The target is a DUF1330 domain-containing protein from an unclassified Caulobacter.

Target sequence: MAEEWQSRIVRAAAQRPISARRIGKSAGEAGWAGVARVVVEPQRKFSPGDETMAAFIIATTVITDAPRFGEYVKAIAGLAERFGGETYVRGPVTEVLEGEVPEGERVIVTRYPDAAAAKAYLHSPEYQAAKVLRQGAGTVVVRMIVVD

Starting minibinder sequence: QLTKEELKKLFEKLFVEMAYNMTKEEMLEVFEDLREMAENQELFEGFTPQEQEDFFDDFYDKYIAN

Backbone model:
């Protein structure tokens, strides 16, 4: 009994050494900033050779049944990435500064290489099957913006 | 104070909201971060250690292993 309890406490305490290793990995936000700067500097020397018109998918979502919506979340895990999708913004609406939006709204902005890639993701058999799983579990509105 | 069921629902809601549109690897990171936060802040105060372990194992099986 006490030994089993102590073993669980020891497992919980072991996360501190793991956290220390995370400090050594510190790539997160700093890595993004470093990547952004590198991209900007090389591009100042490129012709505007990335002439592709990137597409951004803006998904605004209100989740009303988290367990059921979670089935959709599992079904689409990693799917956008297979079509070249890269998440740029993710999170809840922190504050409504003007106008009205649904309470609990979340926004996800995903960049794709072009509009065709974004549409291929949304039209894929995998996405369409996953979409059925979220019926009645939330409201999702999907918009696309094409920019240079 | 939240009941055990309310706390389980809150944890699942937070996970689903944070993991939405992520890869499996990123979902695992979200799970580990939420678990660490819950342990560090004693969010599962009403659980025995076994109940908390069982909750995280069941959650991992539901969302990460499958």
């Amino acid at each position: 009994m006490a030994e089993e309890w102590q073993s669980r406490i020891v497992r919980a305490a072991a996360q501190r050494p793991i956290s220390a290793r995370r400090i050594g990995k510190s790539a997160g936000e700093a890595g993004w900033a470093g990547v952004a700067r590198v991209v900007v500097e090389p591009q100042r020397k490129f012709s505007p050779g990335d002439e592709t018109m990137a597409a951004f998918i803006i998904a605004t979502t209100v989740i009303t049944d988290a367990p059921r919506f979670g089935e959709y979340v599992k079904a689409i895990a990693g799917l956008a990435e297979r079509f070249g999708g890269e998440t740029y913004v993710r999170g809840p609406v922190t504050e409504v500064l003007e106008g009205e939006v649904p309470e609990g709204e979340r926004v996800i902005v995903t960049r794709y290489p072009d509009a065709a890639a974004a549409k291929a993701y949304l039209h894929s058999p995998e996405y369409q099957a996953a979409k059925v799983l979220r019926q009645g579990a939330g409201t999702v509105v999907v918009r696309m913006i094409v920019v240079d | 104070q939240l009941t055990k069921e309310e706390l389980k629902k809150l944890f699942e809601k937070l996970f689903v909201e944070m993991a939405y549109n992520m890869t499996k690897e990123e979902m695992l990171e979200v799970f580990e971060d939420l678990r660490e936060m819950a342990e560090n802040q004693e969010l599962f105060e009403g659980f025995t250690p076994q109940e908390q372990e069982d909750f995280f194992d069941d959650f991992y099986d539901k969302y990460i292993a499958n």

Nobody has measured binding here; every structure and every effect we discuss is a computed prediction.

We begin with Val16Asp+Glu17Gly, in the binder's first helix. Val16 rests against the target's Phe69 and Gly70, while Glu17 lies along target Arg106 and hydrogen-bonds to it through its backbone. The predicted change in binding is a large decrease. The variant has no reliable placement on the target. A charge beside an aromatic ring is probably costly, and glycine may loosen the helix. We keep the starting design as the parent, our best so far.

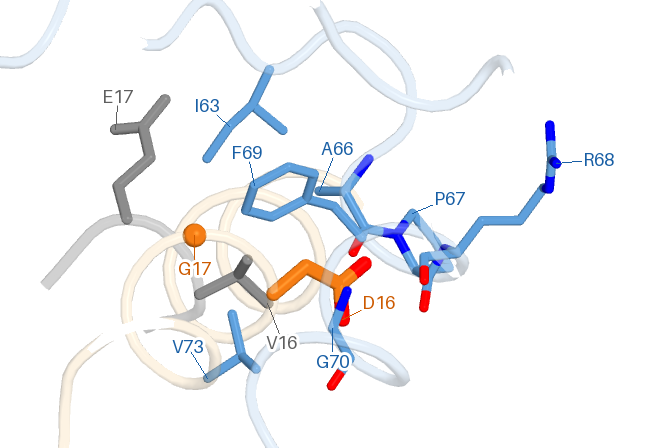
Val16Asp+Glu17Gly overlaid on the parent's pose near target Phe69 and Gly70, with old side chains gray, new ones orange and target residues blue. These views use one predicted model apiece and draw its polar contacts as dashes; a bond that most other predictions lack is treated as absent in the text.

Glu17Leu+Glu39Asp changes that same neighbor of target Arg106, plus a second-helix residue with no lasting contact. Predicted affinity worsens sharply, and no dependable pose emerges. Leucine can still make a backbone hydrogen bond, so perhaps what is missed is an acidic side chain near the arginine.

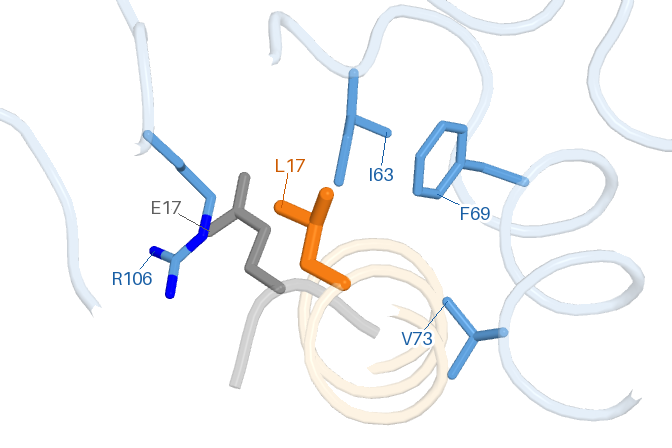
Glu17Leu overlaid on the parent's pose, with target Ile63, Phe69 and Arg106.

Now take Lys24Met+Met27Ile, in the second helix. Both original residues touch the target's Ala77, and Met27 also reaches Val73. In the prediction, association is strongly disfavored relative to the parent. The binder's position becomes uncertain. Branched isoleucine may not reach where a flexible methionine does, though the two edits can't be separated.

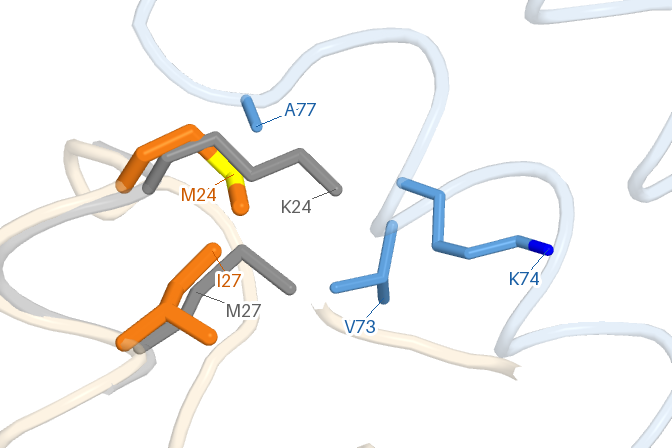
Lys24Met+Met27Ile overlaid on the parent's pose, beside target Val73, Lys74 and Ala77.

Tyr20Phe+Pro49Arg takes us to the loop after the first helix. Binder Tyr20 nestles among target Thr61, Phe69, Tyr72, Val73, Ile76 and Ile108, hydrogen-bonding to Thr61 and, by its backbone, to Arg90. Pro49, in the third helix, has no regular contact. Honestly, this looks like a big step backward in predicted binding. No convincing complex forms. Phenylalanine keeps the ring but lacks the hydroxyl, which suggests the Thr61 bond matters, although Pro49Arg could also be responsible.

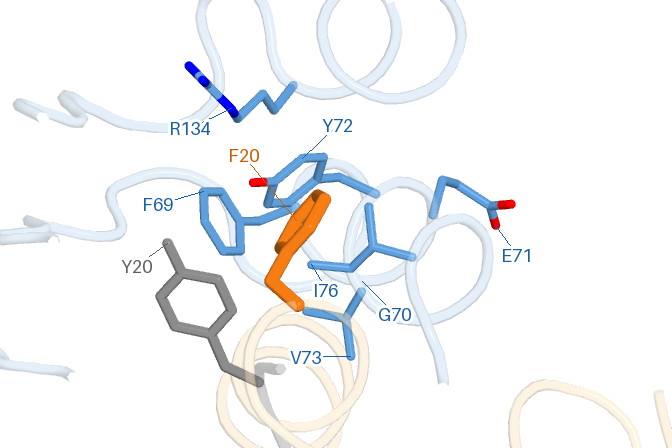
Tyr20Phe overlaid on the parent's pose, among target Phe69, Tyr72, Val73 and Ile76.

Met22His+Pro49Arg pairs that proline edit with another loop position. Binder Met22 lies against target Arg90 and shares a backbone-to-backbone hydrogen bond with Gly78. According to the model, binding drops steeply. There is no trustworthy pose to inspect, but a rigid ring may follow the arginine less well than methionine's pliable chain.

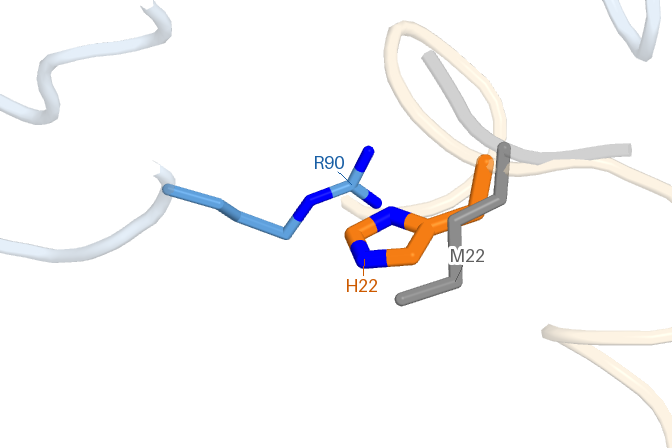
Met22His overlaid on the parent's pose, next to target Arg90.

In Asn21Lys+Met22Gln+Glu53Trp, Met22 changes along with Asn21, which touches target Ile108 and hydrogen-bonds to Thr110 and, through its backbone, Arg90. Glu53, in the third helix, has no stable partner. The computed effect on binding is a large loss, with no settled placement. Lysine would bring positive charge close to Arg90, one plausible cause among three edits.

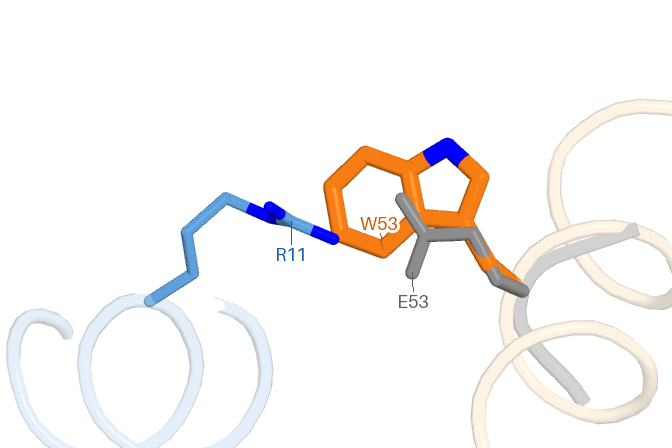
Glu53Trp overlaid on the parent's pose, near target Arg11.

Tyr20Glu+Thr23Asp replaces the well-enclosed tyrosine and a loop threonine that touches the target's Gly78 and Glu81. Modelled affinity falls a long way, and the pose is unresolved. The chemistry offers two likely reasons: one acid enters a largely nonpolar pocket, and the other faces a target glutamate.

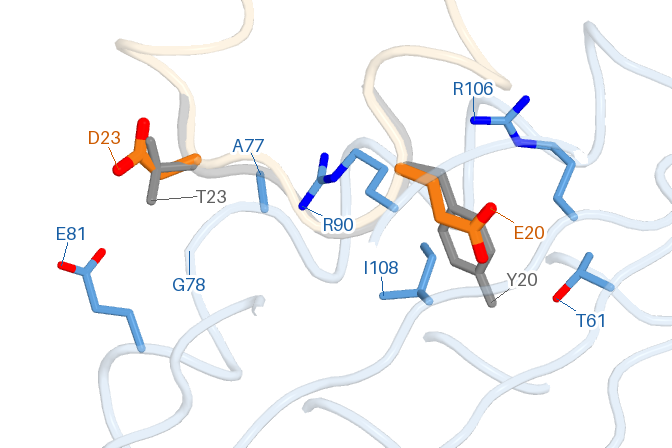
Tyr20Glu+Thr23Asp overlaid on the parent's pose, with target Thr61, Gly78, Glu81 and Ile108.

Back in the first helix, we have Glu12Lys+Val16Phe+Ala19Glu. Glu12 meets target Pro67, Val16 covers Phe69 and Gly70, and Ala19 just grazes Val73. The computed association is far less favorable than the parent's. The model cannot place this variant with confidence. If this helix sits close against the target, both phenylalanine and glutamate may simply need too much room.

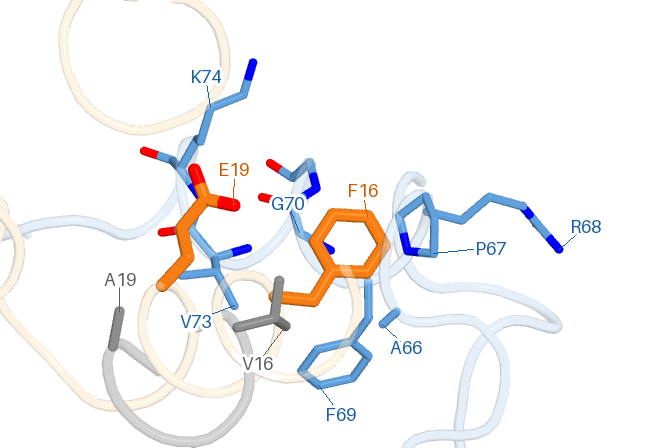
Val16Phe+Ala19Glu overlaid on the parent's pose, facing target Phe69, Gly70 and Val73.

Glu17Gln+Ala19Asp+Met22Glu alters the binder residues beside target Arg106, Val73 and Arg90, respectively. As a prediction, this one looks like a serious setback, and it yields no credible pose. You might expect glutamate to suit Arg90, but any such benefit is evidently not enough here. An aspartate against nonpolar Val73 may be part of the trouble.

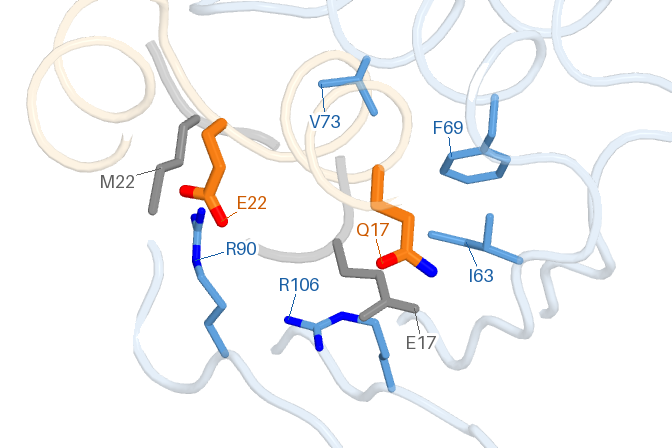
Glu17Gln+Met22Glu overlaid on the parent's pose, near target Arg90 and Arg106.

Consider Asp33Val+Pro49Tyr+Lys62Glu. Neither Asp33, in the second helix, nor Pro49 holds a persistent contact in this parent, while the backbone of Lys62, in the third, hydrogen-bonds to target Lys74. The model has binding decreasing greatly. No firm pose remains, and the contacts don't explain why, since glutamate could make the same backbone bond.

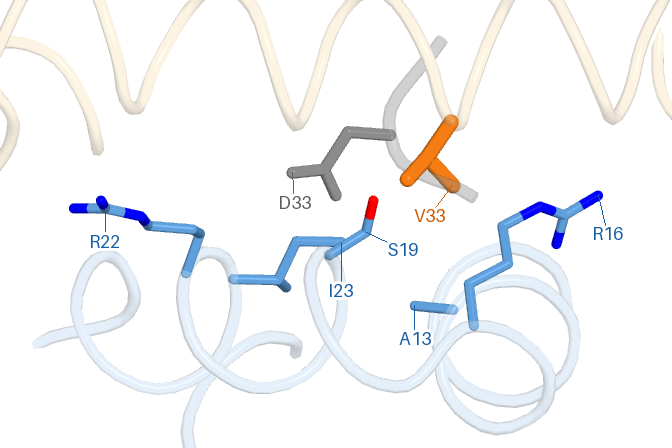
Asp33Val, shown with target Ala13, Arg16 and Arg22.

Glu17Tyr+Tyr63Lys changes the partner of target Arg106 and a third-helix tyrosine that leans on target Gly70 and Lys74. The expected change in binding is a steep decrease. The complex is too uncertain to read. Removing an acid near an arginine while adding a lysine near a lysine probably makes a poor charge match.

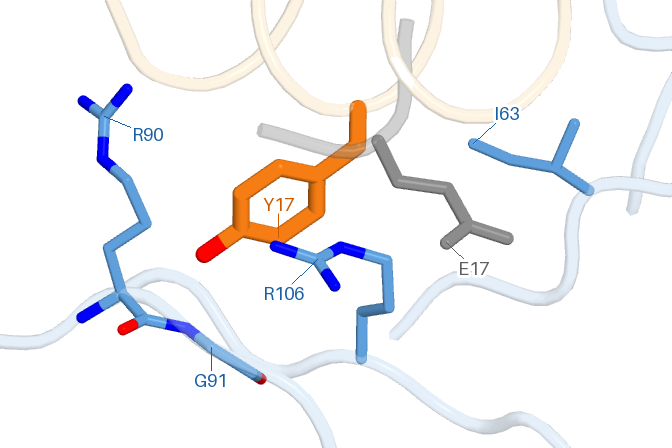
Glu17Tyr overlaid on the parent's pose, with target Ile63, Arg90 and Arg106.

With Val16Ser+Glu17Gln, we return to the pair facing target Phe69, Gly70 and Arg106. Computed affinity is much worse, again without a reliable pose. Serine gives up nonpolar surface, and glutamine keeps glutamate's shape without its charge, so either property could be what the interface needs.

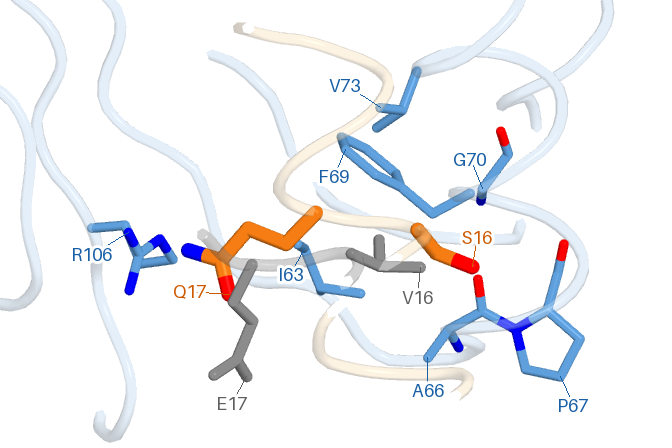
Val16Ser+Glu17Gln overlaid on the parent's pose, beside target Phe69, Gly70 and Arg106.

In Lys24Ile+Glu39Asp+Pro49Gly, only Lys24 has a consistent target contact, with Ala77. The model strongly favors the parent's association over this variant's, whose position it leaves undetermined. Lysine's long, flexible chain may suit that spot, but the other edits might instead disturb the binder's own helices.

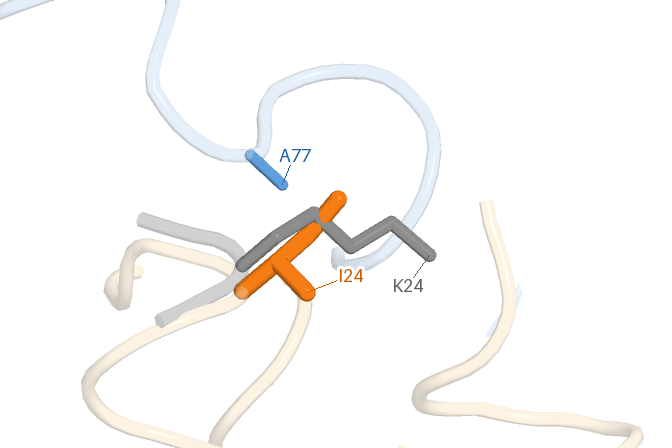
Lys24Ile overlaid on the parent's pose, next to target Ala77.

Next is Asn21Asp+Met27Ala+Asp58Ala. Asn21 contacts target Arg90, Ile108 and Thr110, Met27 touches Val73 and Ala77, and third-helix Asp58 has no steady partner. Frankly, predicted binding takes a long step backward. This time we can read the contacts. Asp21 retains Arg90 and Ile108 but drops the Thr110 hydrogen bond, and Ala27 loses its hold on the target, although binder Val16 picks up Ala66. The missing methionine contact, or a new charge beside Ile108, could explain the loss.

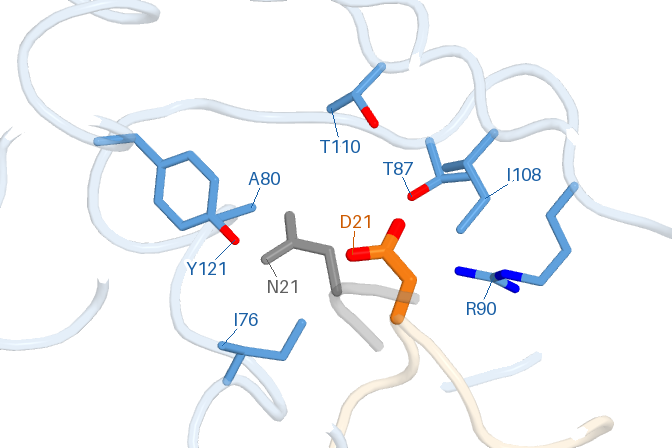
Asn21Asp, with target Arg90, Ile108 and Thr110.

Glu42Gly+Asn66Asp edits the loop after the second helix and the binder's last residue, neither of which keeps a target contact. According to the model, binding increases. Gly42 still has no partner, Asp66 brushes target Lys74, and binder Tyr63 gains a contact with Pro67. Charge attraction or a more accommodating loop may help, though these small contact changes don't settle it. This variant becomes the parent.

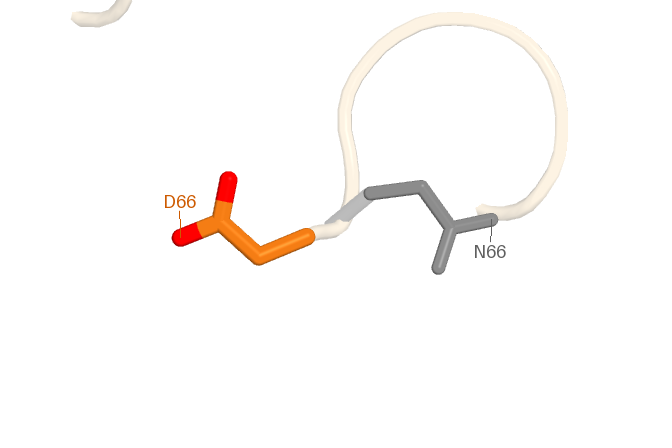
Asn66Asp, with the old binder overlaid on the new pose and no target residue close enough to draw.

From here we make Leu10Ile+Met27Gln+Met37Val. In this parent, first-helix Leu10 touches target Gln6, Met27 meets Val73 and Ala77, and second-helix Met37 lies across Ile9, Ala12 and Ala13. The predicted result is a large decrease in binding. Ile10 shifts to target Ala2 and Trp5, and Val37 keeps its position's contacts and adds Arg16, but Gln27 only skims its partners. Elsewhere some contacts appear, including a salt bridge from binder Glu36 to Arg16, while others go, including binder Lys24 against Ala77. A weakened grip around Ala77 is a reasonable suspect, since all three replacements of Met27 have accompanied large losses.

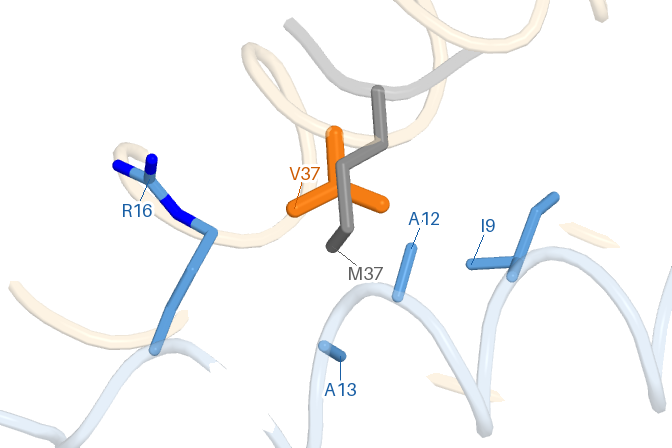
Met37Val, against target Ile9, Ala12, Ala13 and Arg16.

Val16Ala+Ala19Glu changes a valine that now touches target Ala66, Phe69 and Gly70, and the alanine at the edge of Val73. Predicted affinity deteriorates badly, leaving no dependable pose. Alanine may underfill the valine's place, while glutamate again puts charge beside a nonpolar residue. The parent stays.

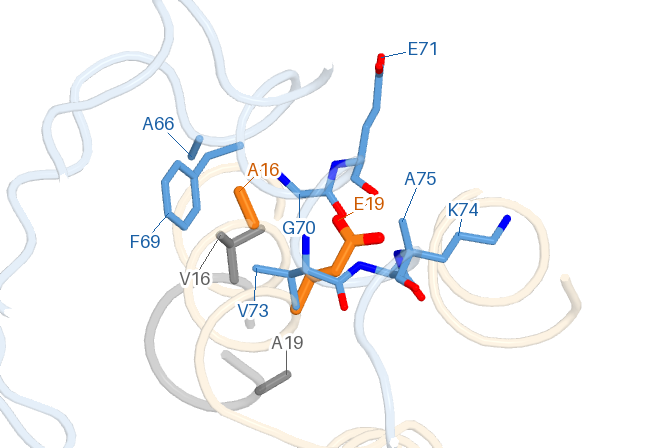
Val16Ala+Ala19Glu overlaid on the parent's pose, near target Ala66, Phe69, Gly70 and Val73.

Now Leu10Ile+Asn21Gly+Gln41Glu. Leu10 touches target Gln6, and Asn21 contacts Arg90, Ile108 and Thr110. Gln41, ending the second helix, rests on target Trp5 and hydrogen-bonds to Arg8. The modelled association is favored over the parent's. Ile10 touches both Gln6 and Ile9, Glu41 moves to Ala12, and Gly21 only lightly meets Thr87, Arg90 and Ile108. Binder Leu2 gains Trp5, Glu12 gains Pro67, and Glu36 forms a salt bridge with Arg16. Some contacts disappear, including binder Tyr20's backbone bond to Arg90.

So Asn21's hydrogen bonds are dispensable in this combination. Glycine may let the loop relax where lysine and aspartate bring unwanted charge, but no single edit can take the credit. We carry all three forward.

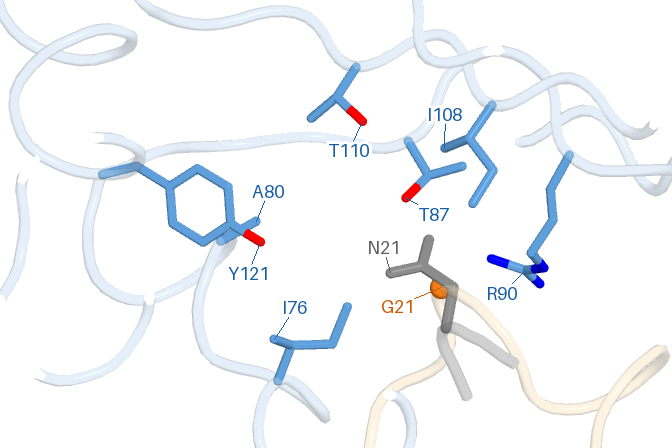
Asn21Gly, with target Thr87, Arg90, Ile108 and Thr110.

Met22Tyr+Asp33Trp+Asp61Trp introduces three aromatic residues. Met22 contacts target Gly78 and Arg90. Asp33 now has a salt bridge and a backbone hydrogen bond to target Arg16, and third-helix Asp61 bonds through its backbone to Lys74. This looks like a step backward in computed binding. Tyr22 touches target Ile23 and Arg90, hydrogen-bonding to the latter, but loses Gly78. Trp33 meets Ala13, Pro17 and Ile18 and bonds to Arg16's backbone, while Trp61 keeps the Lys74 bond. The added surface apparently fails to repay the lost salt bridge and loop bond, and the parent stands.

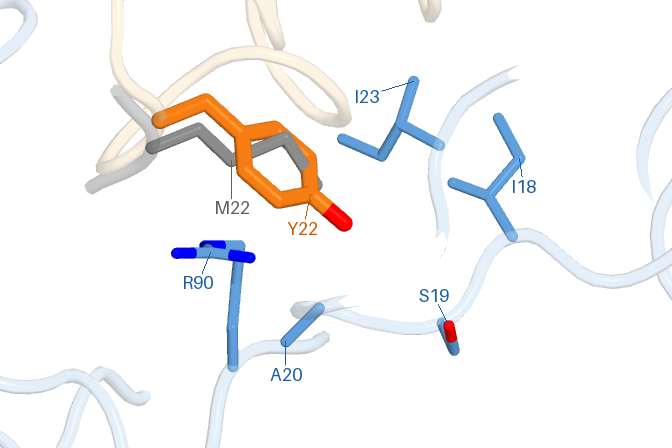
Met22Tyr, with target Ile18, Ile23 and Arg90.

The best design overall is therefore that parent, carrying Leu10Ile+Asn21Gly+Gln41Glu+Glu42Gly+Asn66Asp. It is predicted to bind far better than the start, with a confidently modelled interface.

Final sequence: QLTKEELKKIFEKLFVEMAYGMTKEEMLEVFEDLREMAENEGLFEGFTPQEQEDFFDDFYDKYIAD

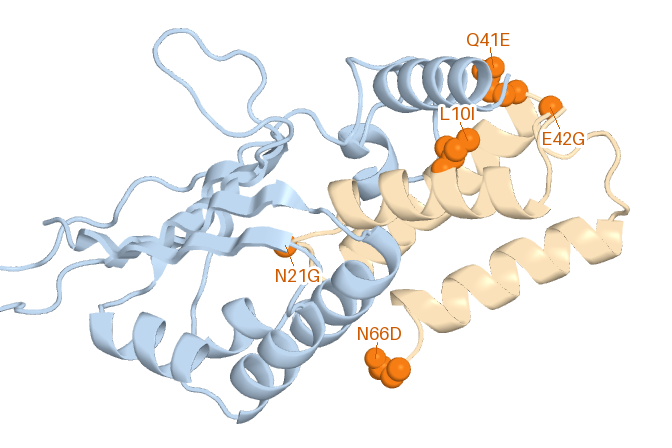
The whole final complex, with the target pale blue, the binder pale orange and side chains that differ from the start as orange spheres.

What does this target want? Since edits always came in groups, preferences at single positions are inferences. The predictions favor tyrosine at binder position 20, with its ring in the pocket around target Phe69, Tyr72, Val73 and Ile76 and a hydrogen bond to Thr61. Nearby, they favor a compact nonpolar valine at 16, glutamate at 17 beside target Arg106, a small alanine at 19, glycine at 21, and flexible methionine at 22 against target Arg90. Binder Thr23, Lys24 and Tyr63 are worth keeping, as is Met27, although it is not among the final design's steady contacts.

Along the target's first helix, the predictions favor nonpolar side chains at binder positions 2, 10, 37 and 43, covering target Trp5, Ile9 and their neighbors. Acids at binder 33 and 36 pair with target Arg16, and the backbone at the binder's tail holds target Lys74.

What they disfavor is charge at binder positions 16, 19, 20 and 21, giving up the acids at 17 or 33, replacing Met22 or Met27, and adding aromatic bulk at the expense of a salt bridge or backbone hydrogen bond.